The target is a rhodanese domain-containing protein from Alphaproteobacteria.

Target sequence: MGKYSGDIALSKAWDILTNSSNSFLIDVRTIEEYIFVGAPWLKEIGKETVHMPWRLFPNMEINPHFIAGITKIVPDINSELLFICRSGARSREAAQNLTEHGYKNCYNITEGFEGNLNNKYQRGNLSGWKVANLPWRQN

Starting minibinder sequence: MEEIERFEREFREMIHRYKDDLDKIREAFRELIERVEEEVSPREAILILTDLYFDVEEDYKDELSPEIAEALLREAQDAMKRILRRMR

The two are predicted to dock like this:
């Protein structure tokens, strides 16, 4: 398994985003998910969510421009990068990928944006950015 | 939305019912996809199919045979591409 800096809870991720100017939230969901499901909203803490899909709709292949895209937006390899997706799997892969390319502080937000399904097959009840009452918007 | 929750439930029930039968699970999934396309807008259908795609990769990859998992992923991809073409 590839290395990265570790899994991080939403509360800690929010603390880092709020208190470190050199920290970035990287949402790696597809553009359709980002637009239609909704997205983390960081304007109240003076930041913008970085959206860079790890998988490309419709074939779901790995984005060949992922590294170049991140390095353009966040060129400092010492920045704290906090990766989020639906429920933690894609964001783990993305964190591992950036770590392989020299980024030193790549964390995976395992709780994700929507979280995991409960026993009624609903997301957003057990875990996730939305259930944690963190700011988000639908576009 | 309620449609996503319903189709998630139906999909997971379909997998548990047919998890060892490639022909039946493929046909059941095609029927599920057809109902998704009939019942929701194209954008909503893409979101539902995206969820089901990642359900297979994230939740069922180790429970399904490689052949069945690949078939489900391909059916979802083909449907999403078909829907995208209709939106253009």
């Amino acid at each position: 398994m590839g290395k990265y800096s570790g899994d991080i809870a939403l509360s800690k991720a929010w603390d880092i985003l709020t208190n470190s100017s050199n920290s970035f939230l990287i949402d790696v969901r597809t553009i359709e998910e980002y637009i239609f499901v909704g997205a983390p909203w960081l304007k109240e803490i003076g930041k913008e969510t970085v959206h860079m899909p790890w998988r490309l709709f419709p074939n779901m292949e790995i984005n060949p421009h992922f590294i170049a895209g991140i390095t353009k937006i966040v060129p400092d390899i010492n920045s704290e990068l906090l990766f989020i997706c639906r429920s933690g799997a894609r964001s783990r892969e993305a964190a591992q990928n950036l770590t392989e390319h020299g980024y030193k502080n790549c964390y995976n937000i395992t709780e994700g944006f929507e979280g995991n399904l409960n026993n009624k097959y609903q997301r957003g009840n057990l875990s996730g950015w939305k259930v944690a009452n963190l700011p988000w918007r639908q576009n | 939305m309620e449609e996503i929750e319903r189709f998630e439930r139906e999909f997971r029930e379909m997998i548990h019912r047919y998890k060892d039968d490639l022909d039946k699970i493929r046909e059941a999934f095609r029927e599920l996809i057809e109902r998704v396309e009939e019942e929701v807008s194209p954008r909503e259908a893409i979101l539902i199919l995206t969820d089901l795609y990642f359900d297979v990769e994230e939740d069922y990859k180790d429970e399904l045979s490689p052949e069945i998992a690949e078939a489900l992923l391909r059916e979802a991809q083909d449907a999403m591409k078909r829907i995208l073409r209709r939106m253009r």

All the structures and binding outcomes described here are computational predictions, and none has been measured.

The first step was L47H, in helix 3 of the binder, and this variant was predicted to engage the target less tightly than the starting design. L47 had rested against the target's E32, F36 and V37. Histidine kept V37 and found a hydrogen bond to the target's E114, but gave up the others, and binder T50 and M80 lost touch with target M60. The new bond presumably could not pay for the lost nonpolar packing, and the starting design remained the current lead.

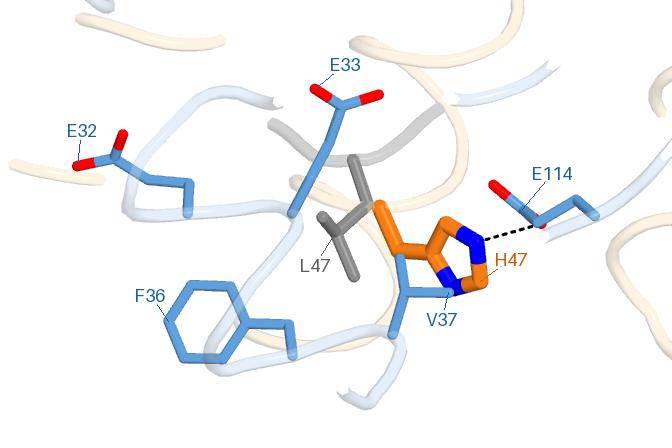
L47H near target E32, F36, V37 and E114, with the old side chain in gray, the new one in orange and the target's residues in blue. Here and below, any dashes link polar atoms that lie close in one sampled model; a bond that most other predictions lack is treated as absent in the text.

Next came D51E, a turn further along, and my read of the prediction was a probable loss in affinity. D51 made a salt bridge and a backbone hydrogen bond with the target's R86 while lying close to its acidic E33 and E114. Glutamate kept the same partners, so the contacts do not explain the loss. A longer acid may simply be harder to accommodate between like charges. The aspartate stayed.

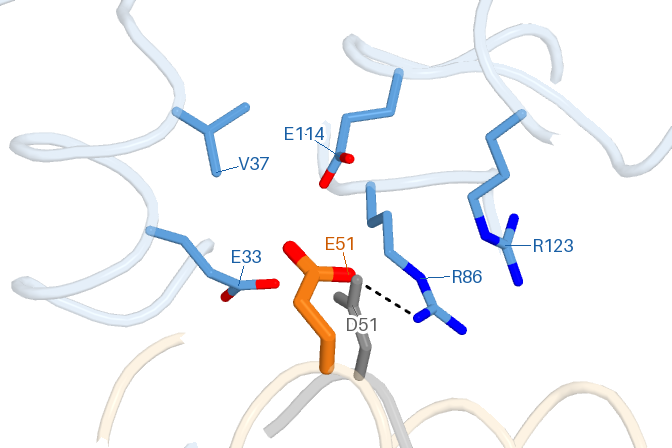
D51E among target E33, R86, E114 and R123.

With E5L in helix 1 and F54E in helix 3, computed binding came out weaker than for the current lead. Position 5 exchanged a hydrogen bond to target Q122 for contact with target R123. The F54 ring had lain against the target's R55, M60 and R90, whereas glutamate formed salt bridges with the arginines and let go of the methionine. Arginine also offers a flat face and a hydrocarbon stem, so a ring can suit it better than an opposite charge does. Either substitution could have caused the loss, however, and neither was kept.

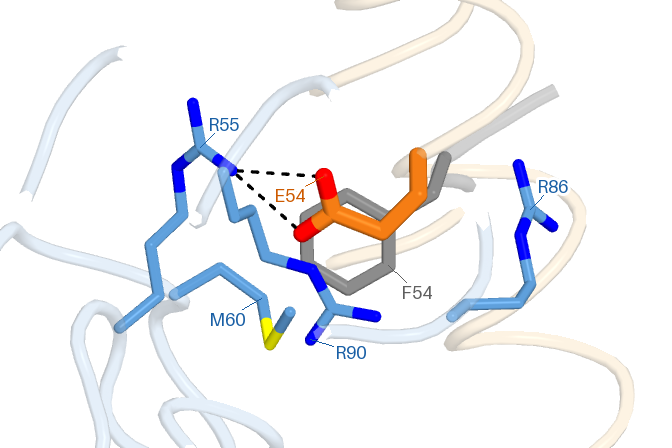
F54E with target R55, M60 and R90.

The fourth step introduced L84H in helix 4, and the prediction was that binding would be improved. Leucine had touched only the target's F57, while histidine reached the neighboring P58 as well. A flat ring can lie well against both phenylalanine and proline, which plausibly accounts for the gain. This variant became the current lead.

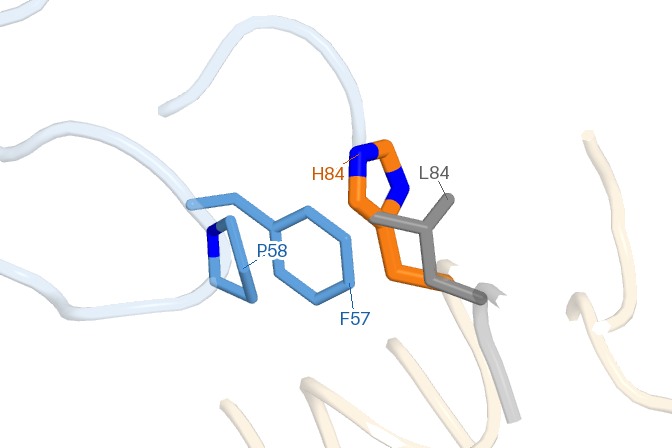
L84H beside target F57 and P58.

E57L, in helix 3, made for a far worse predicted binder. The binder's E57 had formed a salt bridge with the target's R55, which leucine cannot do. The variant could not be placed on the target with any confidence, so its new contacts are unknown. I would infer that this charge pair helps hold the helix in register. The glutamate was retained.

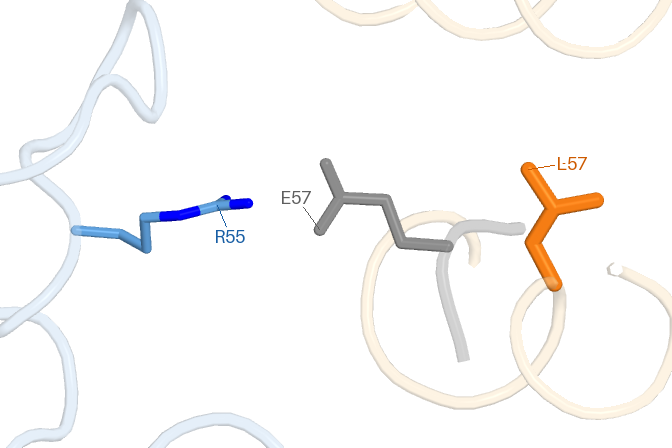
E57L near target R55, with the variant laid onto the earlier design's pose.

I46A, also in helix 3, was predicted to preserve the affinity of the current lead. Isoleucine had contacted the target's E32 and F57, and alanine still reached the phenylalanine, although the hydrogen bond from binder K81 to target N59 disappeared. The extra bulk of isoleucine apparently contributed little. With nothing gained, the substitution was not carried forward.

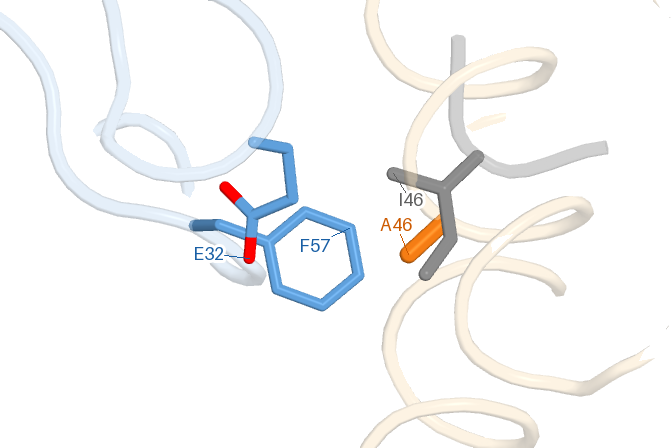
I46A with target E32 and F57.

The binder bearing M80L, in helix 4, was modelled as engaging the target about as tightly as the current lead. Methionine had lain against the target's F57 and M60; leucine kept F57 and traded M60 for P58. This looked like an even exchange of nonpolar contacts. The hydrogen bond from binder K81 to target N59 again vanished without evident cost, and the current lead stood.

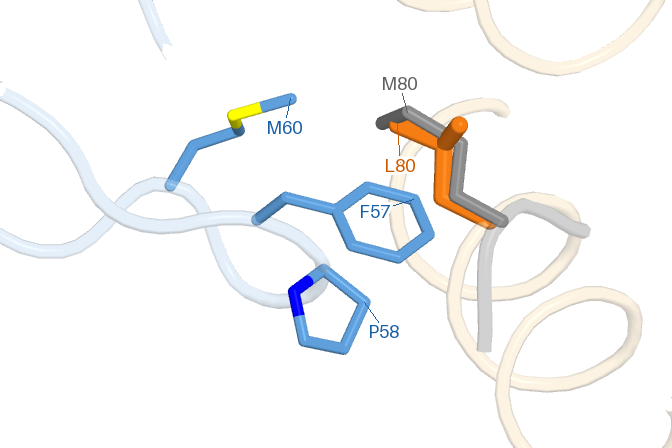
M80L against target F57, P58 and M60.

Step eight paired R43M with F54N, both in helix 3, and I read the prediction as a large loss in affinity. Methionine at 43 touched the target's F36, as arginine had. Asparagine at 54 only grazed the target's E33, M60, R86 and R90, in a region the phenyl ring had filled. Binder L47 also came away from target V37, and binder T50 from target M60. I suspect the missing ring, though the pairing prevents a firm assignment. Both substitutions were dropped.

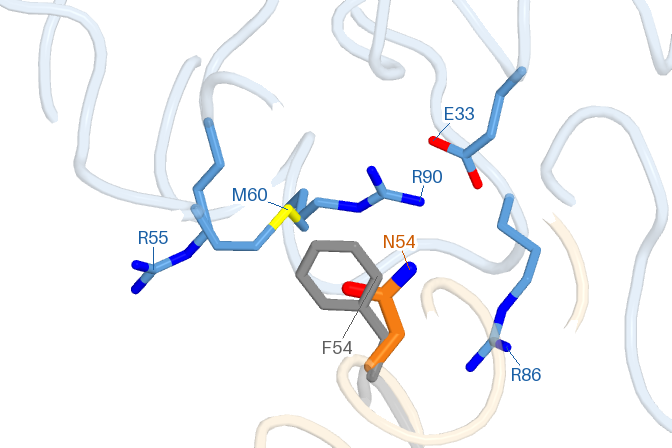
F54N surrounded by target E33, R55, M60, R86 and R90.

With Y53Q, in helix 3, predicted binding came out far weaker than for the current lead. Tyrosine and glutamine each contacted the target's M60, and no other contact changed, so the partners alone do not explain such a drop. Aromatic rings associate favorably with methionine sulfur, and a flexible amide may touch the same residue to much less effect. The tyrosine stayed.

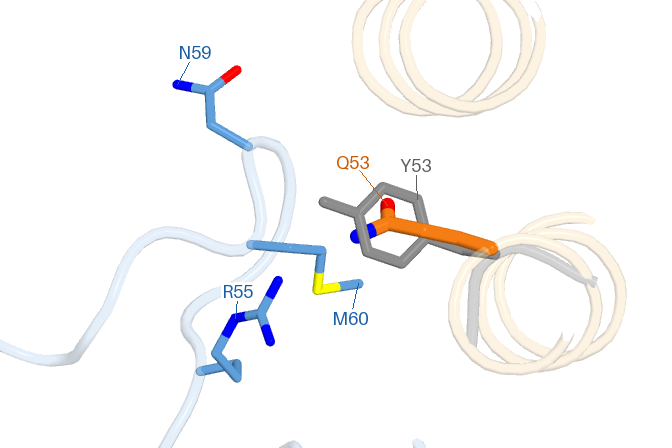
Y53Q near target R55, N59 and M60.

When T50Q in helix 3 and Q77R in helix 4 were made together, the expectation from modelling was improved binding. Threonine had touched the target's E33 and M60. The longer glutamine left E33, kept M60 and hydrogen-bonded to the target's T30 and E32, as suits an amide that can both donate and accept. Arginine at 77 gave up a hydrogen bond to the backbone of target N59, but lay along that residue and reached M60 too. Binder F54 also gained contact with target T30, while binder K81 lost its bond to target N59. Greater reach may have helped at either position, and the credit cannot be divided. Both substitutions joined L84H in the current lead.

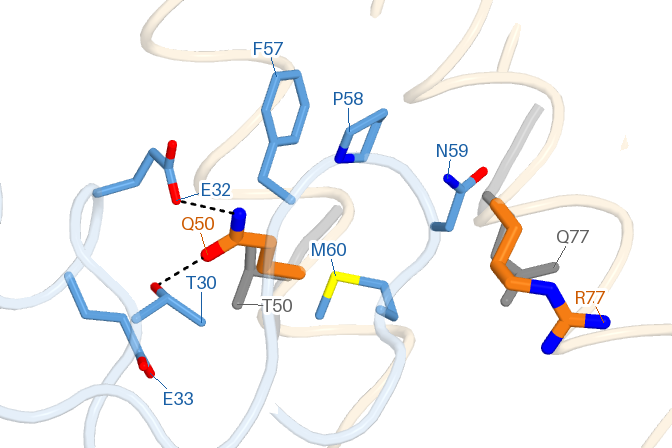
T50Q and Q77R with target T30, E32, E33, N59 and M60.

Y53W made for an essentially unchanged binder in the predictions. Tryptophan held the tyrosine's contact with target M60 and extended to target R55, while binder R77 lost its own contact with the methionine. Set beside Y53Q, this suggested that an aromatic face is what matters here, with no net reward for a larger one. The current lead kept its tyrosine.

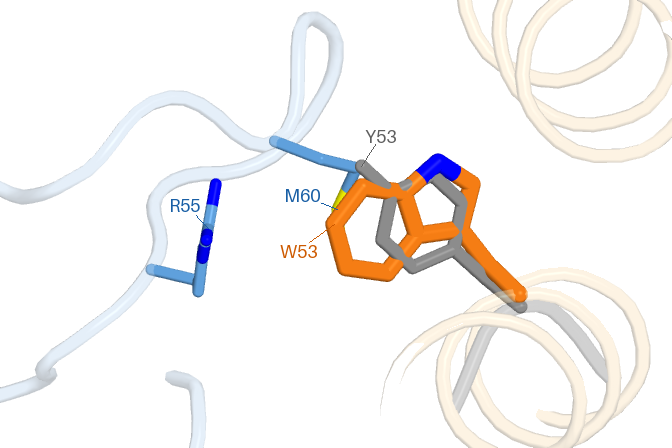
Y53W beside target R55 and M60.

E58D, in helix 3, was predicted to leave affinity about where the current lead had it. Glutamate had formed salt bridges with the target's R86 and R90 and touched its A89. The shorter aspartate retained R86 and A89 but no longer reached R90, so that particular bridge seemed dispensable. The substitution was not adopted.

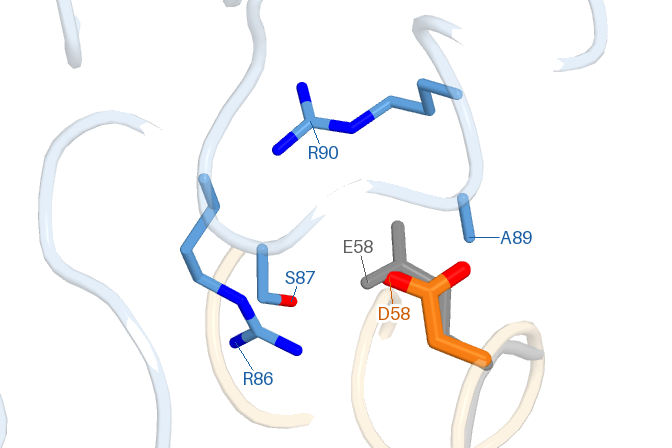
E58D with target R86, A89 and R90.

The binder bearing R9Q in helix 1 together with Y53W was expected to engage the target about as tightly as the current lead. R9 had leaned on the target's Y121, whereas glutamine found no steady partner, and tryptophan again spanned target R55 and M60. Binder E5 and E8 lost their respective contacts with target Q122 and R123, while binder D59 gained a salt bridge to target R86. Since Y53W alone had been neutral, these helix 1 contacts were probably minor, or were offset by the new bridge. Neither substitution was kept.

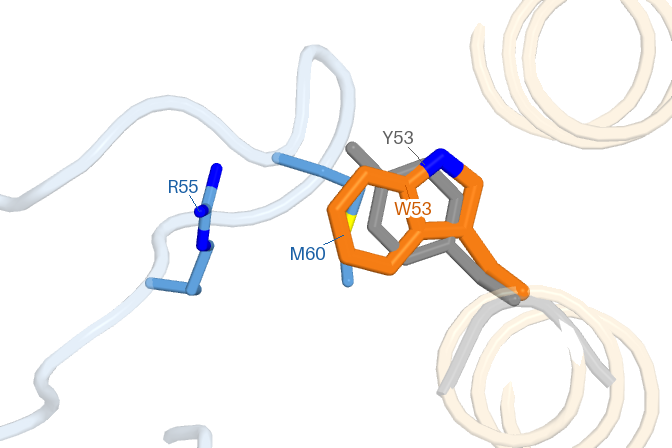
Y53W, from the variant also carrying R9Q, with target R55 and M60.

For I46S combined with Y53W, my read of the modelling was probably no real difference. Serine, like alanine earlier, lost target E32 and kept target F57, and the tryptophan behaved as before. Binder Q50 and M87 now also touched target F57, so other side chains may cover that ring when position 46 shrinks. The current lead was unchanged.

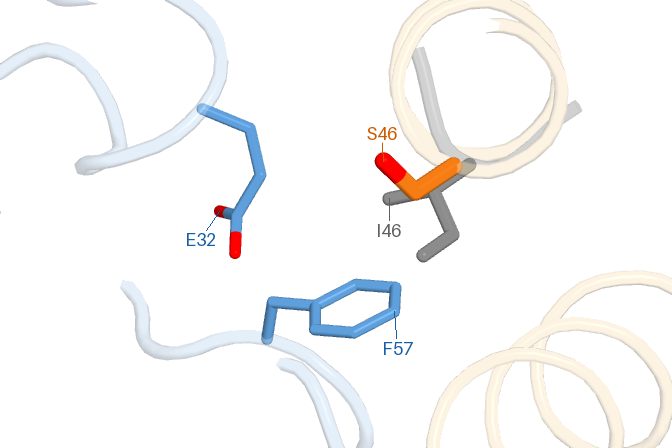
I46S next to target E32 and F57.

With E3L in helix 1 and F54L in helix 3, modelled binding came out weaker than for the current lead. Position 3 had no steady contact with the target before or after. At 54, leucine kept the target's M60 and R90 but lost T30 and R55, which phenylalanine had also reached. That makes F54L the likelier cause, although an indirect effect of E3L cannot be excluded. The pair was set aside.

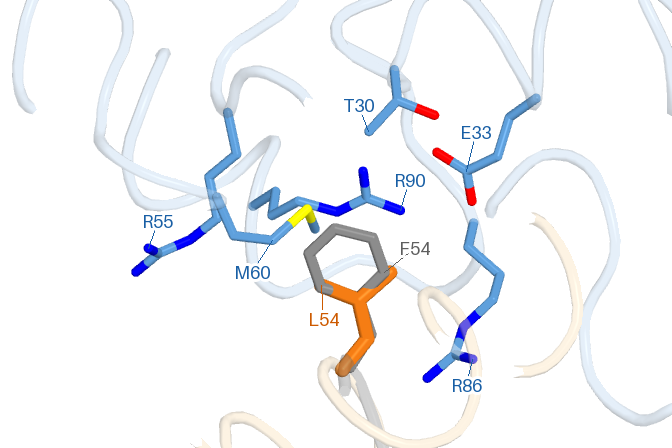
F54L among target T30, R55, M60 and R90.

When R9A was made on its own, predicted binding was more or less untouched. The contact with target Y121 went, along with the salt bridge from binder E8 to target R123 and the contact of binder R12 with target L117. In return, R12 no longer sat near the like charge of target R123, and binder E58 gained a hydrogen bond to target S87. As with R9Q, the arginine appeared unnecessary, but removing it brought no advantage and it stayed.

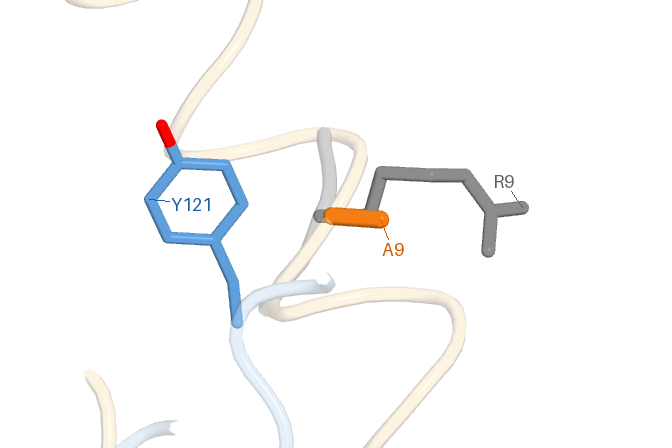
R9A beside target Y121.

I46S together with F54L made for a worse predicted binder than the current lead. Serine again kept only target F57, leucine again lost target T30 and R55, and the backbone hydrogen bond between binder D51 and target R86 disappeared. I46S had been tolerated alongside Y53W, whereas both variants with F54L had fallen back. Although F54L was never tested alone, I infer that hydrophobicity is not enough at 54 and that the breadth of the ring matters. Neither substitution was retained.

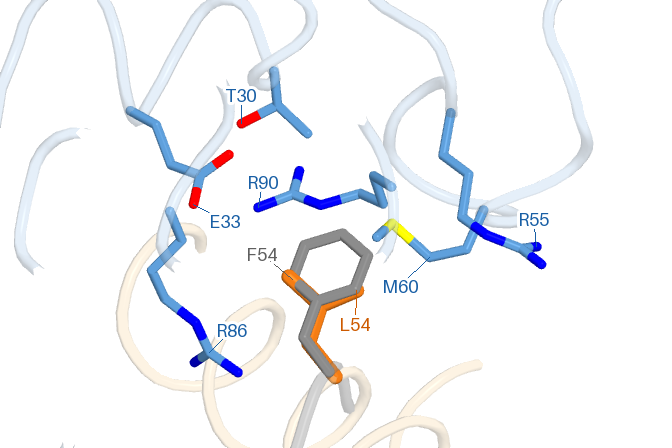
F54L, from the variant also carrying I46S, with target T30, R55, M60, R86 and R90.

E13Q, in helix 1, was predicted to preserve affinity relative to the current lead. Neither the acid nor the amide made a lasting contact with the target, so removing the charge presumably had little to act on. It was not carried forward.

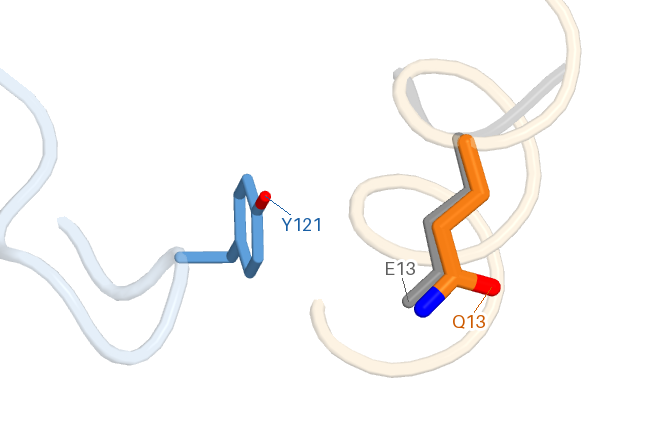
E13Q with target Y121.

The best design overall was the one from step ten, carrying T50Q, Q77R and L84H. It was predicted to bind far better than the starting design, and its interface was modelled with confidence.

Final sequence: MEEIERFEREFREMIHRYKDDLDKIREAFRELIERVEEEVSPREAILILQDLYFDVEEDYKDELSPEIAEALLREARDAMKRIHRRMR

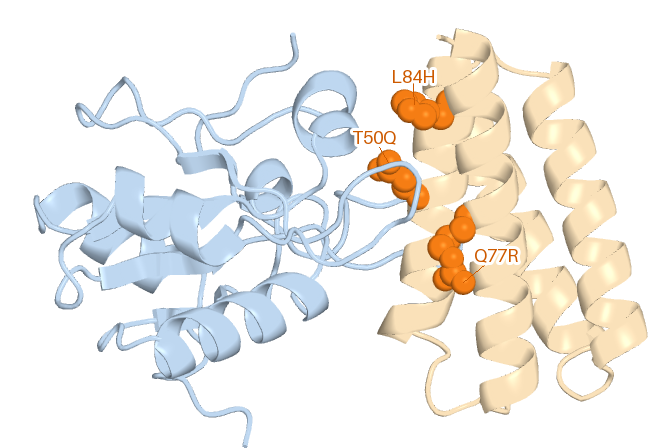
The whole final complex, with the target in pale blue, the binder in pale orange and the side chains of T50Q, Q77R and L84H as orange spheres.

The predictions favor a binder whose helix 3 carries the interface, with aromatic side chains at its center. Position 53 accepts tyrosine or tryptophan against the target's M60, and position 54 does best with phenylalanine among the target's T30, R55, M60 and R90. Around them, acids meet the target's arginines: binder E57 pairs with target R55, binder D51 and D55 with target R86 and R123, and either acid serves at 58. Leucine suits position 47, against target F36 and V37. The predicted gains came from histidine at 84, over target F57 and P58, and from the combination of glutamine at 50, bonding to target T30 and E32, with arginine at 77, along target N59 and M60.

Binder positions 9, 13, 46 and 80 appear to allow some freedom. What the predictions argue against is replacing the ring at 53 with an amide or the acid at 57 with a hydrophobe, lengthening the acid at 51, putting histidine at 47, and probably giving up the ring at 54, even in exchange for new salt bridges.